Nanobody swaps against an OmpA-like protein

The target is a bacterial outer membrane protein, the OmpA-like peptidoglycan-associated protein: MEAAQARTTQPLTRIEVNGHTDTSGPARYNQGLSERRAAAVAAELVRLGVPRHEIVTRGLGQTQPMVPTPDNTREPQNRRVEIVLR

The starting nanobody binder, numbered sequentially like the target: QVQLQESGGGLVQAGGSLRLSCAASGGARSLVIKAWFRQAPGKAREFAAGINWLNGRTDYEDSVKGRFTISRDNAKNTMYLQMNSLKPEDTAVYYCAAQTYVNEGGPGPIELYKYWGKGTQVTVSS

Backbone model:
């Protein structure tokens, strides 16, 4: 019925907002930080007129660096939020 | 899709001013980091000015600092480049561009800019 179809039908998410950190600091802390970064960018997108239901946020912590570094390394380019249009 | 459209280019005498506009459509979300690049004849495309929507930070290439001002009108989803005290060396095609990243490392290399306008010609005569 309607409820089963709604749960199995993926909402059409057009925007992913993925937060990232560098490798400085503990991984658990960086996971939370990446989630907060993604949320802040998503909130700004909503302020700019993007419907909230089109946005999915994720924190990826330090697991997907843009610039490879050793562990425990500050890298401003890895401290980033990526916006992916789907 | 994200689309960027420049306007406001033209011919101007040295010492004059122009204001370029970059209207965005299709998704304001992809335009948090936006920049102007320029390409003079026979030269590589180079960063001129950039703006970060989240914190309002602006960055400028040294040769334009003090003469060019980047700004944004959020209601119109439009970025501007006010160019004052123009010199013949400013002659170039000016492109607006946007990244899909927001980072603490400044405007970043040209390779991070995924969306580009078609460009608008600025010609400064002596």
């Amino acid at each position: 019925m309607e409820a089963a179809q709604a749960r199995t039908t993926q909402p059409l998410t057009r925007i992913e907002v993925n937060g990232h950190t560098d490798t400085s600091g503990p991984a658990r802390y960086n996971q939370g930080l990446s989630e907060r970064r993604a949320a802040a960018v998503a909130a700004e997108l909503v302020r700019l007129g993007v419907p909230r239901h089109e946005i999915v946020t994720r924190g990826l912590g330090q697991t997907q660096p843009m610039v490879p570094t050793p562990d425990n390394t500050r890298e401003p380019q890895n401290r980033r939020v990526e916006i992916v249009l789907r | 899709q994200v689309q960027l459209q420049e306007s406001g280019g033209g011919l101007v005498q040295a010492g004059g001013s122009l204001r370029l506009s970059c209207a965005a459509s299709g998704g304001a979300r992809s335009l948090v980091i936006k920049a102007w690049f320029r390409q003079a004849p026979g030269k590589a495309r180079e960063f001129a000015a950039g703006i970060n929507w989240l914190n309002g930070r602006t960055d400028y290439e040294d040769s334009v600092k003090g003469r060019f001002t980047i700004s944004r009108d959020n209601a119109k989803n439009t970025m501007y480049l006010q160019m004052n005290s123009l010199k013949p060396e400013d002659t170039a095609v000016y492109y607006c561009a946007a990244q899909t990243y927001v980072n603490e490392g400044g405007p970043g290399p040209i390779e991070l800019y995924k969306y580009w306008g078609k460009g608008t010609q600025v010609t400064v005569s002596s």

All structures and binding effects here are model predictions, and experiments could show otherwise.

1. Q: In the binder's CDR3, Thr100 bonds backbone to backbone with target Ile83, and Asn103 rests against target Arg80. Would T100I with N103E improve predicted binding? A: No, a setback. The mutant has no reliable pose, so contacts cannot tell us which swap is responsible.

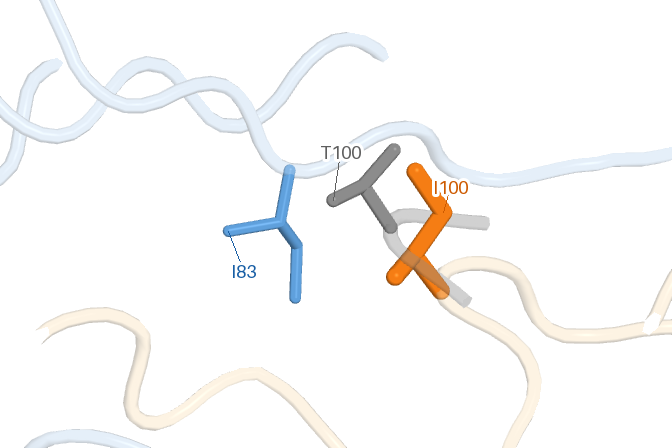
T100I beside target Ile83, with the old side chain gray, the new one orange and the target blue. Each close-up shows one of several predicted models, with close polar atoms joined by dashes; some don't hold up in repeat predictions, and the text doesn't count them.

2. Q: Binder Ser30, in CDR1, has no stable contact, while Tyr101, in CDR3, lies against target Met66, Arg80 and Glu82, hydrogen bonding to the last. Do S30T and Y101L make the modelled binder stick better? A: Binding stays roughly where it was. Thr30 reaches target Ile15 and Ile83, and Leu101 keeps the packing without the hydrogen bond, which may be dispensable. Neither swap is kept.

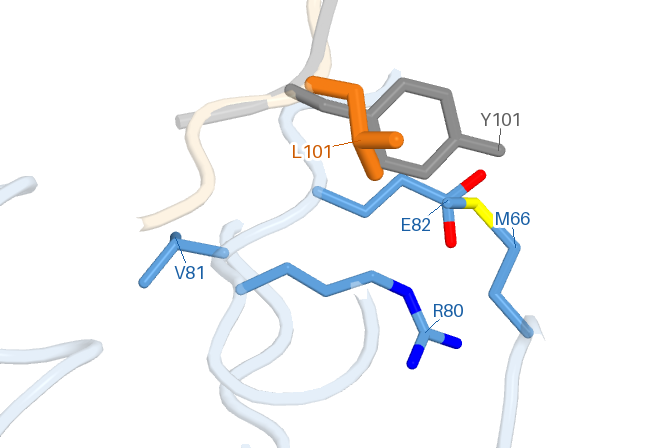
Y101L with target Met66, Arg80, Val81 and Glu82.

3. Q: Binder Glu104, in CDR3, forms salt bridges with target Arg37 and Arg79 and a backbone bond with Arg79. What affinity change is expected from E104Q plus S30D, at the unengaged Ser30? A: A decrease, with no dependable pose. Neutral glutamine cannot form salt bridges, though aspartate near a hydrophobic patch could also be costly.

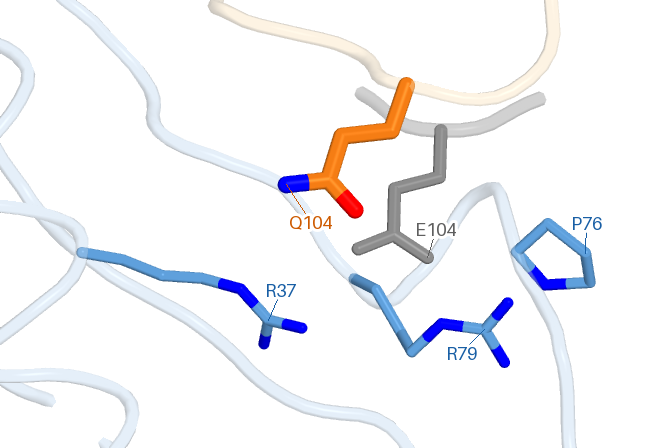
E104Q overlaid on the parent's pose, with target Arg37, Pro76 and Arg79.

4. Q: Binder Arg29, in CDR1, leans on target Ile15, Val50 and Leu85, and Tyr115, in CDR3, grazes Leu85. Is R29K with Y115F deleterious to predicted binding? A: No, it is neutral, and the parent sequence stays. Neither new residue holds a contact, suggesting that the old ones contribute little.

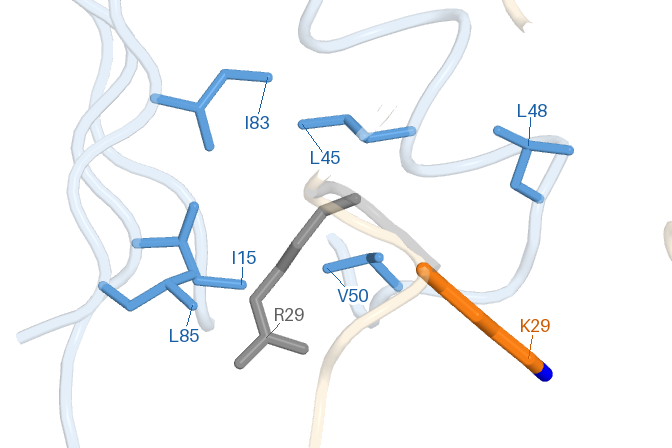
R29K with target Ile15, Leu45, Leu48, Val50, Ile83 and Leu85.

5. Q: Binder Tyr101 covers target Met66, Arg80 and Glu82, Val102 pairs with target Val81's backbone, and Tyr115 brushes target Leu85. Would Y101K, V102A and Y115R improve the modelled binding? A: No, a setback, and no trustworthy pose emerges. Lysine may be repelled by Arg80, and alanine favors strands less than valine, but the three swaps cannot be separated.

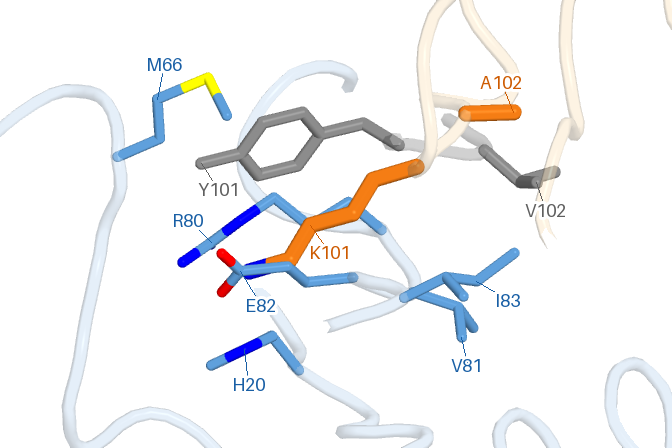
Y101K and V102A overlaid on the parent's pose, with target His20, Met66 and Arg80 through Ile83.

6. Q: Binder Thr100 holds target Ile83 through its backbone, and Asn103 touches target Arg80. Do T100N and N103S tighten predicted binding? A: Yes, greatly, and this mutant becomes the parent sequence. Asn100 adds a side-chain hydrogen bond to Ile83's backbone, while Ser103 bonds to target Gln77 and still touches Arg80. Binder Ser30 gains target Ile83 and Leu85, and binder Leu54 trades target Glu44 for Leu45. The two short polar side chains plausibly secure CDR3 along the target's strand.

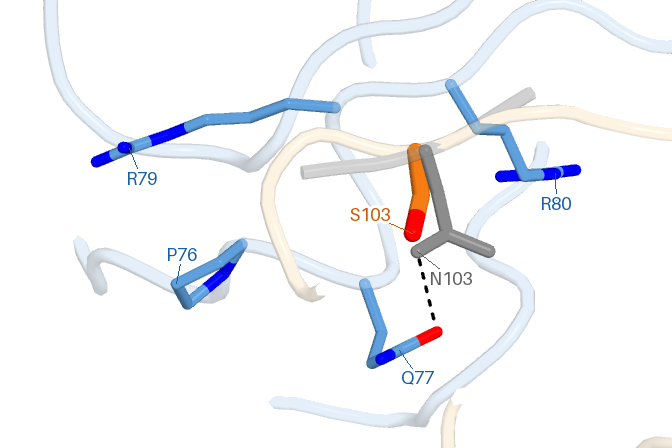
N103S with target Pro76, Gln77, Arg79 and Arg80.

7. Q: Binder Ser30 now sits on target Ile83 and Leu85, and Tyr101 on target Met66, Arg80 and Glu82. What affinity change is expected from S30A with Y101F? A: A large increase, and both swaps carry forward. Ala30 and Phe101 keep the same partners. Each sheds a hydroxyl, which may make burial against nonpolar atoms cheaper.

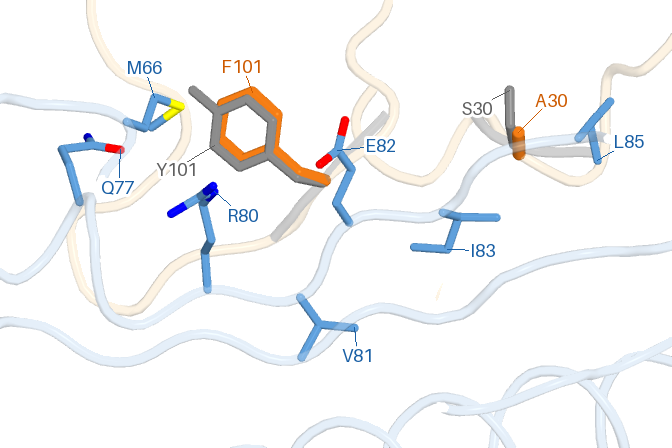
Y101F and S30A with target Met66, Gln77, Arg80 through Ile83, and Leu85.

8. Q: Binder Lys34 in CDR1 and Asn55 in CDR2 have no lasting contacts, and Gly108 in CDR3 skims target Gln77. Are K34R, N55D and G108R deleterious to predicted binding? A: No, they are advantageous and join the parent sequence. None of the new residues steadily touches the target. Binder Leu54 regains target Glu44, but contacts leave the gain largely unexplained.

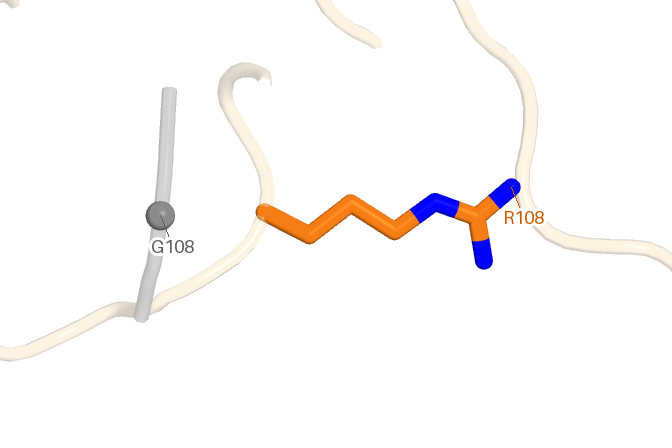
G108R, with the old binder overlaid on the new pose and no target residue near enough to draw.

9. Q: Binder Asn100 bonds to target Glu82 and Ile83, and Ser103 nestles against target Gln77 and Arg80. Would N100K with S103Y improve predicted binding? A: No, a severe setback, leaving no reliable pose. Lysine may forfeit asparagine's side-chain bonds, and tyrosine may be too bulky for serine's place.

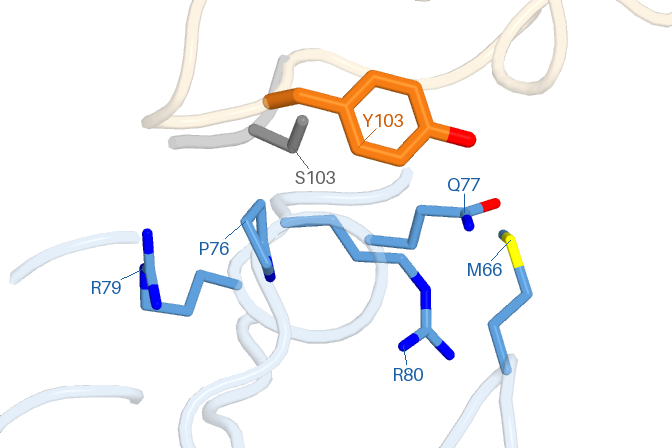
S103Y with target Met66, Pro76, Gln77, Arg79 and Arg80.

10. Q: Binder Val32, in CDR1, touches target Ile83, and Glu104 pairs with target Arg37 and Arg79. Do V32L and E104Y make the modelled binder stick better? A: No, much worse. Leu32 still meets Ile83, and Tyr104 keeps backbone bonds to target Pro76 and Arg79, but both salt bridges vanish. As in mutant 3, the missing negative charge is the likely cause, though neither mutant isolates it.

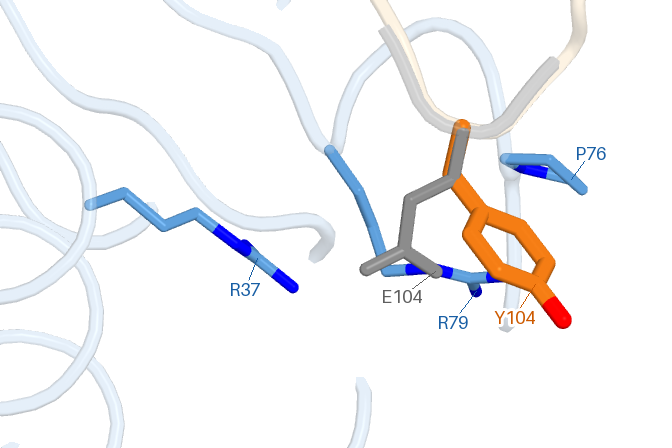
E104Y with target Arg37, Pro76 and Arg79.

11. Q: In the binder's CDR3, Phe101 covers target Met66, Arg80 and Glu82, Gly105 bonds through its backbone to target Pro76 and Gln77, and Leu112 contacts Met66 and Gln77. What affinity change is expected from F101Y, G105E and L112V? A: A decrease. Tyr101 packs as before, Glu105 approaches the like-charged target Glu75, and Val112 loses Met66. Binder Ser103 and Gly106 lose their bonds to Gln77, perhaps outweighing a new bond from framework Asn74 to target Leu48.

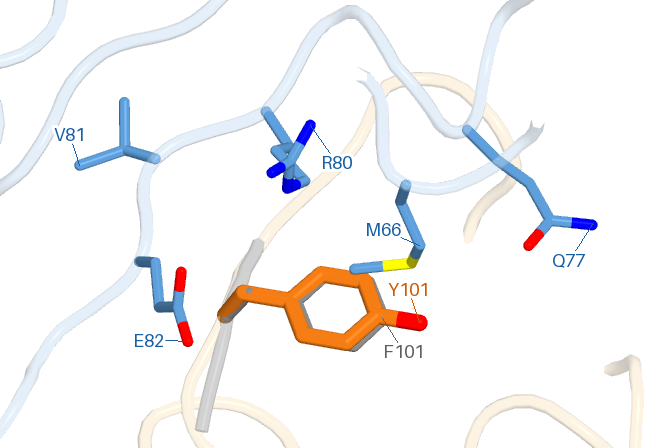
F101Y in mutant 11, with target Met66, Gln77, Arg80, Val81 and Glu82.

12. Q: Binder Phe101 and Leu112 share target Met66. Are F101Y and L112V, without the Gly105 swap, deleterious to predicted binding? A: Yes, so the previous loss does not require Glu105. Tyr101 keeps its partners, but Val112 only grazes target Met66 and Gln77. Either valine's shorter reach or the restored hydroxyl could be the cost.

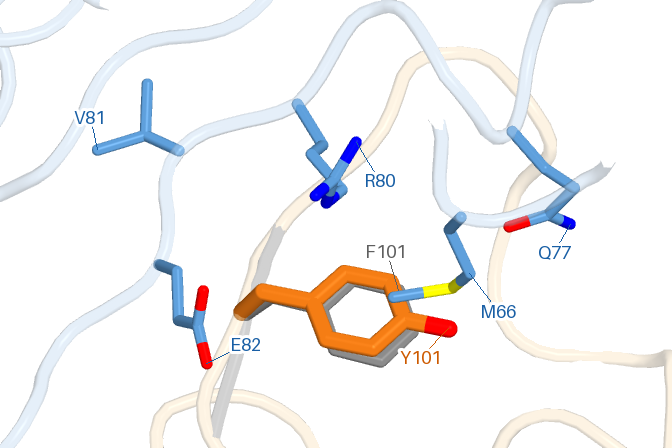
F101Y in mutant 12, with target Met66, Gln77, Arg80, Val81 and Glu82.

13. Q: Binder Gly106, in CDR3, bonds through its backbone to target Gln77, and Leu112 rests on target Met66 and Gln77. Would G106S with L112R improve modelled binding? A: No, a major setback. Both positions disengage, and CDR1 shifts, with binder Ala30 leaving target Ile83 and Leu85 for Ile15. The loop may need glycine's flexibility, and charged arginine is probably a poor partner for methionine.

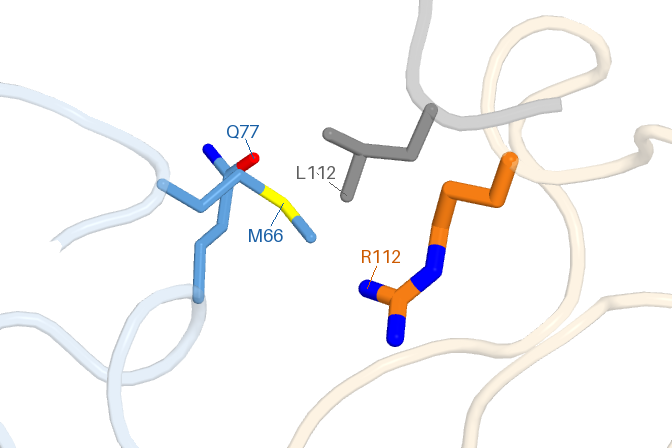
L112R with target Met66 and Gln77.

14. Q: Binder Phe101 and Leu112 both touch target Met66, while Glu111, also in CDR3, has no regular partner. Do F101Y, E111R and L112H strengthen predicted binding? A: No, they weaken it. Tyr101 packs as before and Arg111 stays unengaged. His112 bonds to target Gln77 but gives up Met66, and binder Gly106 loses its Gln77 bond. The new polar contact apparently fails to repay those losses.

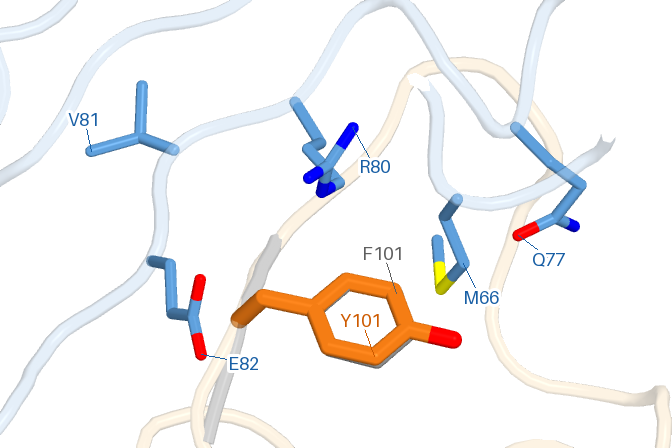
F101Y in mutant 14, with target Met66, Gln77, Arg80, Val81 and Glu82.

15. Q: Binder Leu54, in CDR2, lies on the target's helix at Val41, Glu44 and Leu45, with a backbone bond to Arg47. Binder Leu112 touches target Met66 and Gln77. What affinity change is expected from L54Y with L112I? A: A large decrease. Tyr54 sits instead on target Leu45, Leu48 and Ile83, without the backbone bond, and Ile112 loses Met66. Leucine's shape seems to suit both sites.

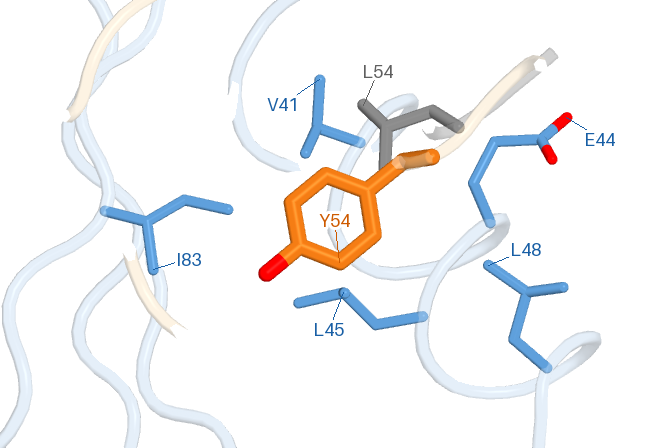
L54Y with target Val41, Glu44, Leu45, Leu48 and Ile83.

16. Q: Binder Leu54 fits against that target helix, and Phe101 spans target Met66, Arg80 and Glu82. Is L54I with F101V deleterious to predicted binding? A: Yes. Ile54 retains only target Glu44 and Val101 only Arg80, while binder Arg29 shifts toward target Leu48, Gly49 and Val50. Side chains that branch near the backbone probably lack the reach needed here.

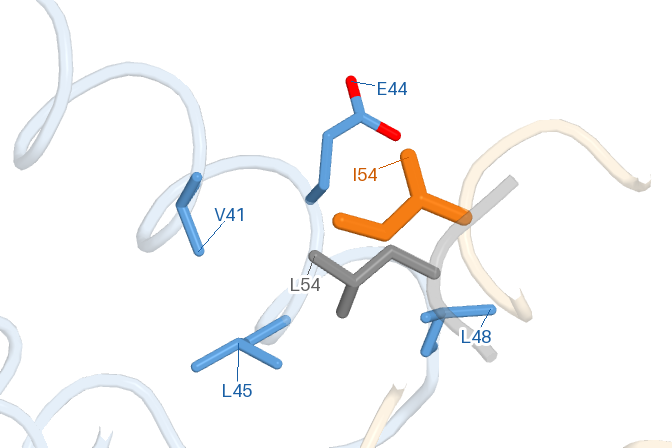
L54I with target Val41, Glu44, Leu45 and Leu48.

17. Q: Binder Arg29 touches target Ile15 and forms a salt bridge with target Glu54, while Asn100 bonds to target Glu82 and Ile83. Would R29V with N100K improve predicted binding? A: No, it is a lateral change and is not kept. Val29 rests on target Ile15 and Leu85, and Lys100 keeps only the backbone pairing with Ile83. Unless valine is compensating, lysine is tolerated, which points to S103Y as the trouble in mutant 9.

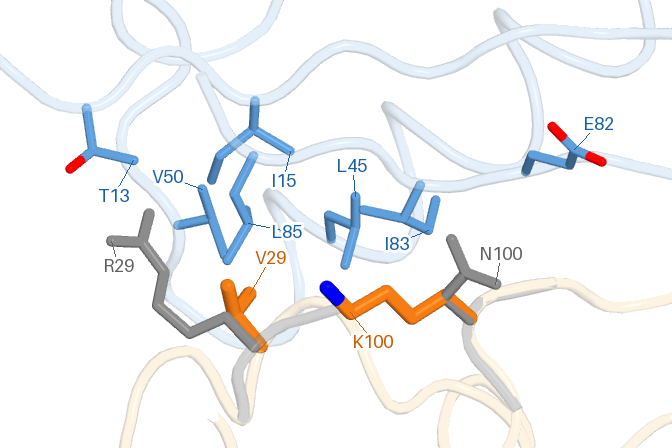
R29V and N100K with target Thr13, Ile15, Leu45, Val50, Glu82, Ile83 and Leu85.

The best design is mutant 8, carrying S30A, K34R, N55D, T100N, Y101F, N103S and G108R. It is predicted to bind far better than the start, with a confidently modelled interface: QVQLQESGGGLVQAGGSLRLSCAASGGARALVIRAWFRQAPGKAREFAAGINWLDGRTDYEDSVKGRFTISRDNAKNTMYLQMNSLKPEDTAVYYCAAQNFVSEGGPRPIELYKYWGKGTQVTVSS

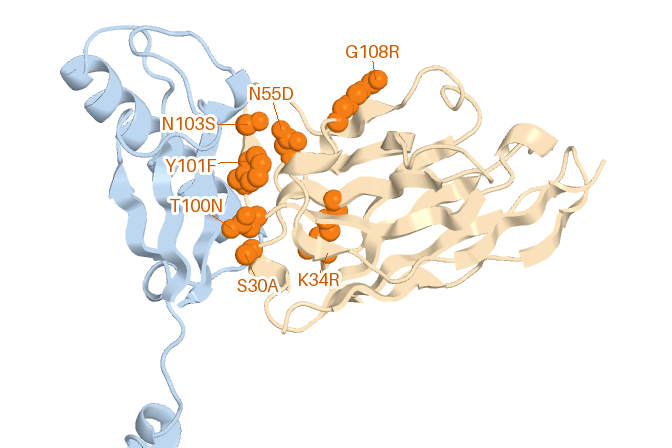
The final complex, with the target pale blue, the binder pale orange and changed side chains as orange spheres.

What does this target want? The predictions favor a CDR3 whose backbone, at binder positions 100 and 102, pairs with target Ile83 and Val81. They favor small, polar Ser103 and glycines at 105 and 106 beside target Gln77, and acidic Glu104 facing target Arg37 and Arg79. Nonpolar packing comes from binder Phe101 and Leu112 on target Met66, Leu54 on the helix, and Ala30 and Val32 on target Ile83. Binder position 29 appears permissive, and 100 favors asparagine but may accept lysine.

Since every mutant combines swaps, the cautions are inferences: avoid bulk at 103, losing the charge at 104, side chains at the two glycines, and replacing leucine at 54 or 112, even with isoleucine.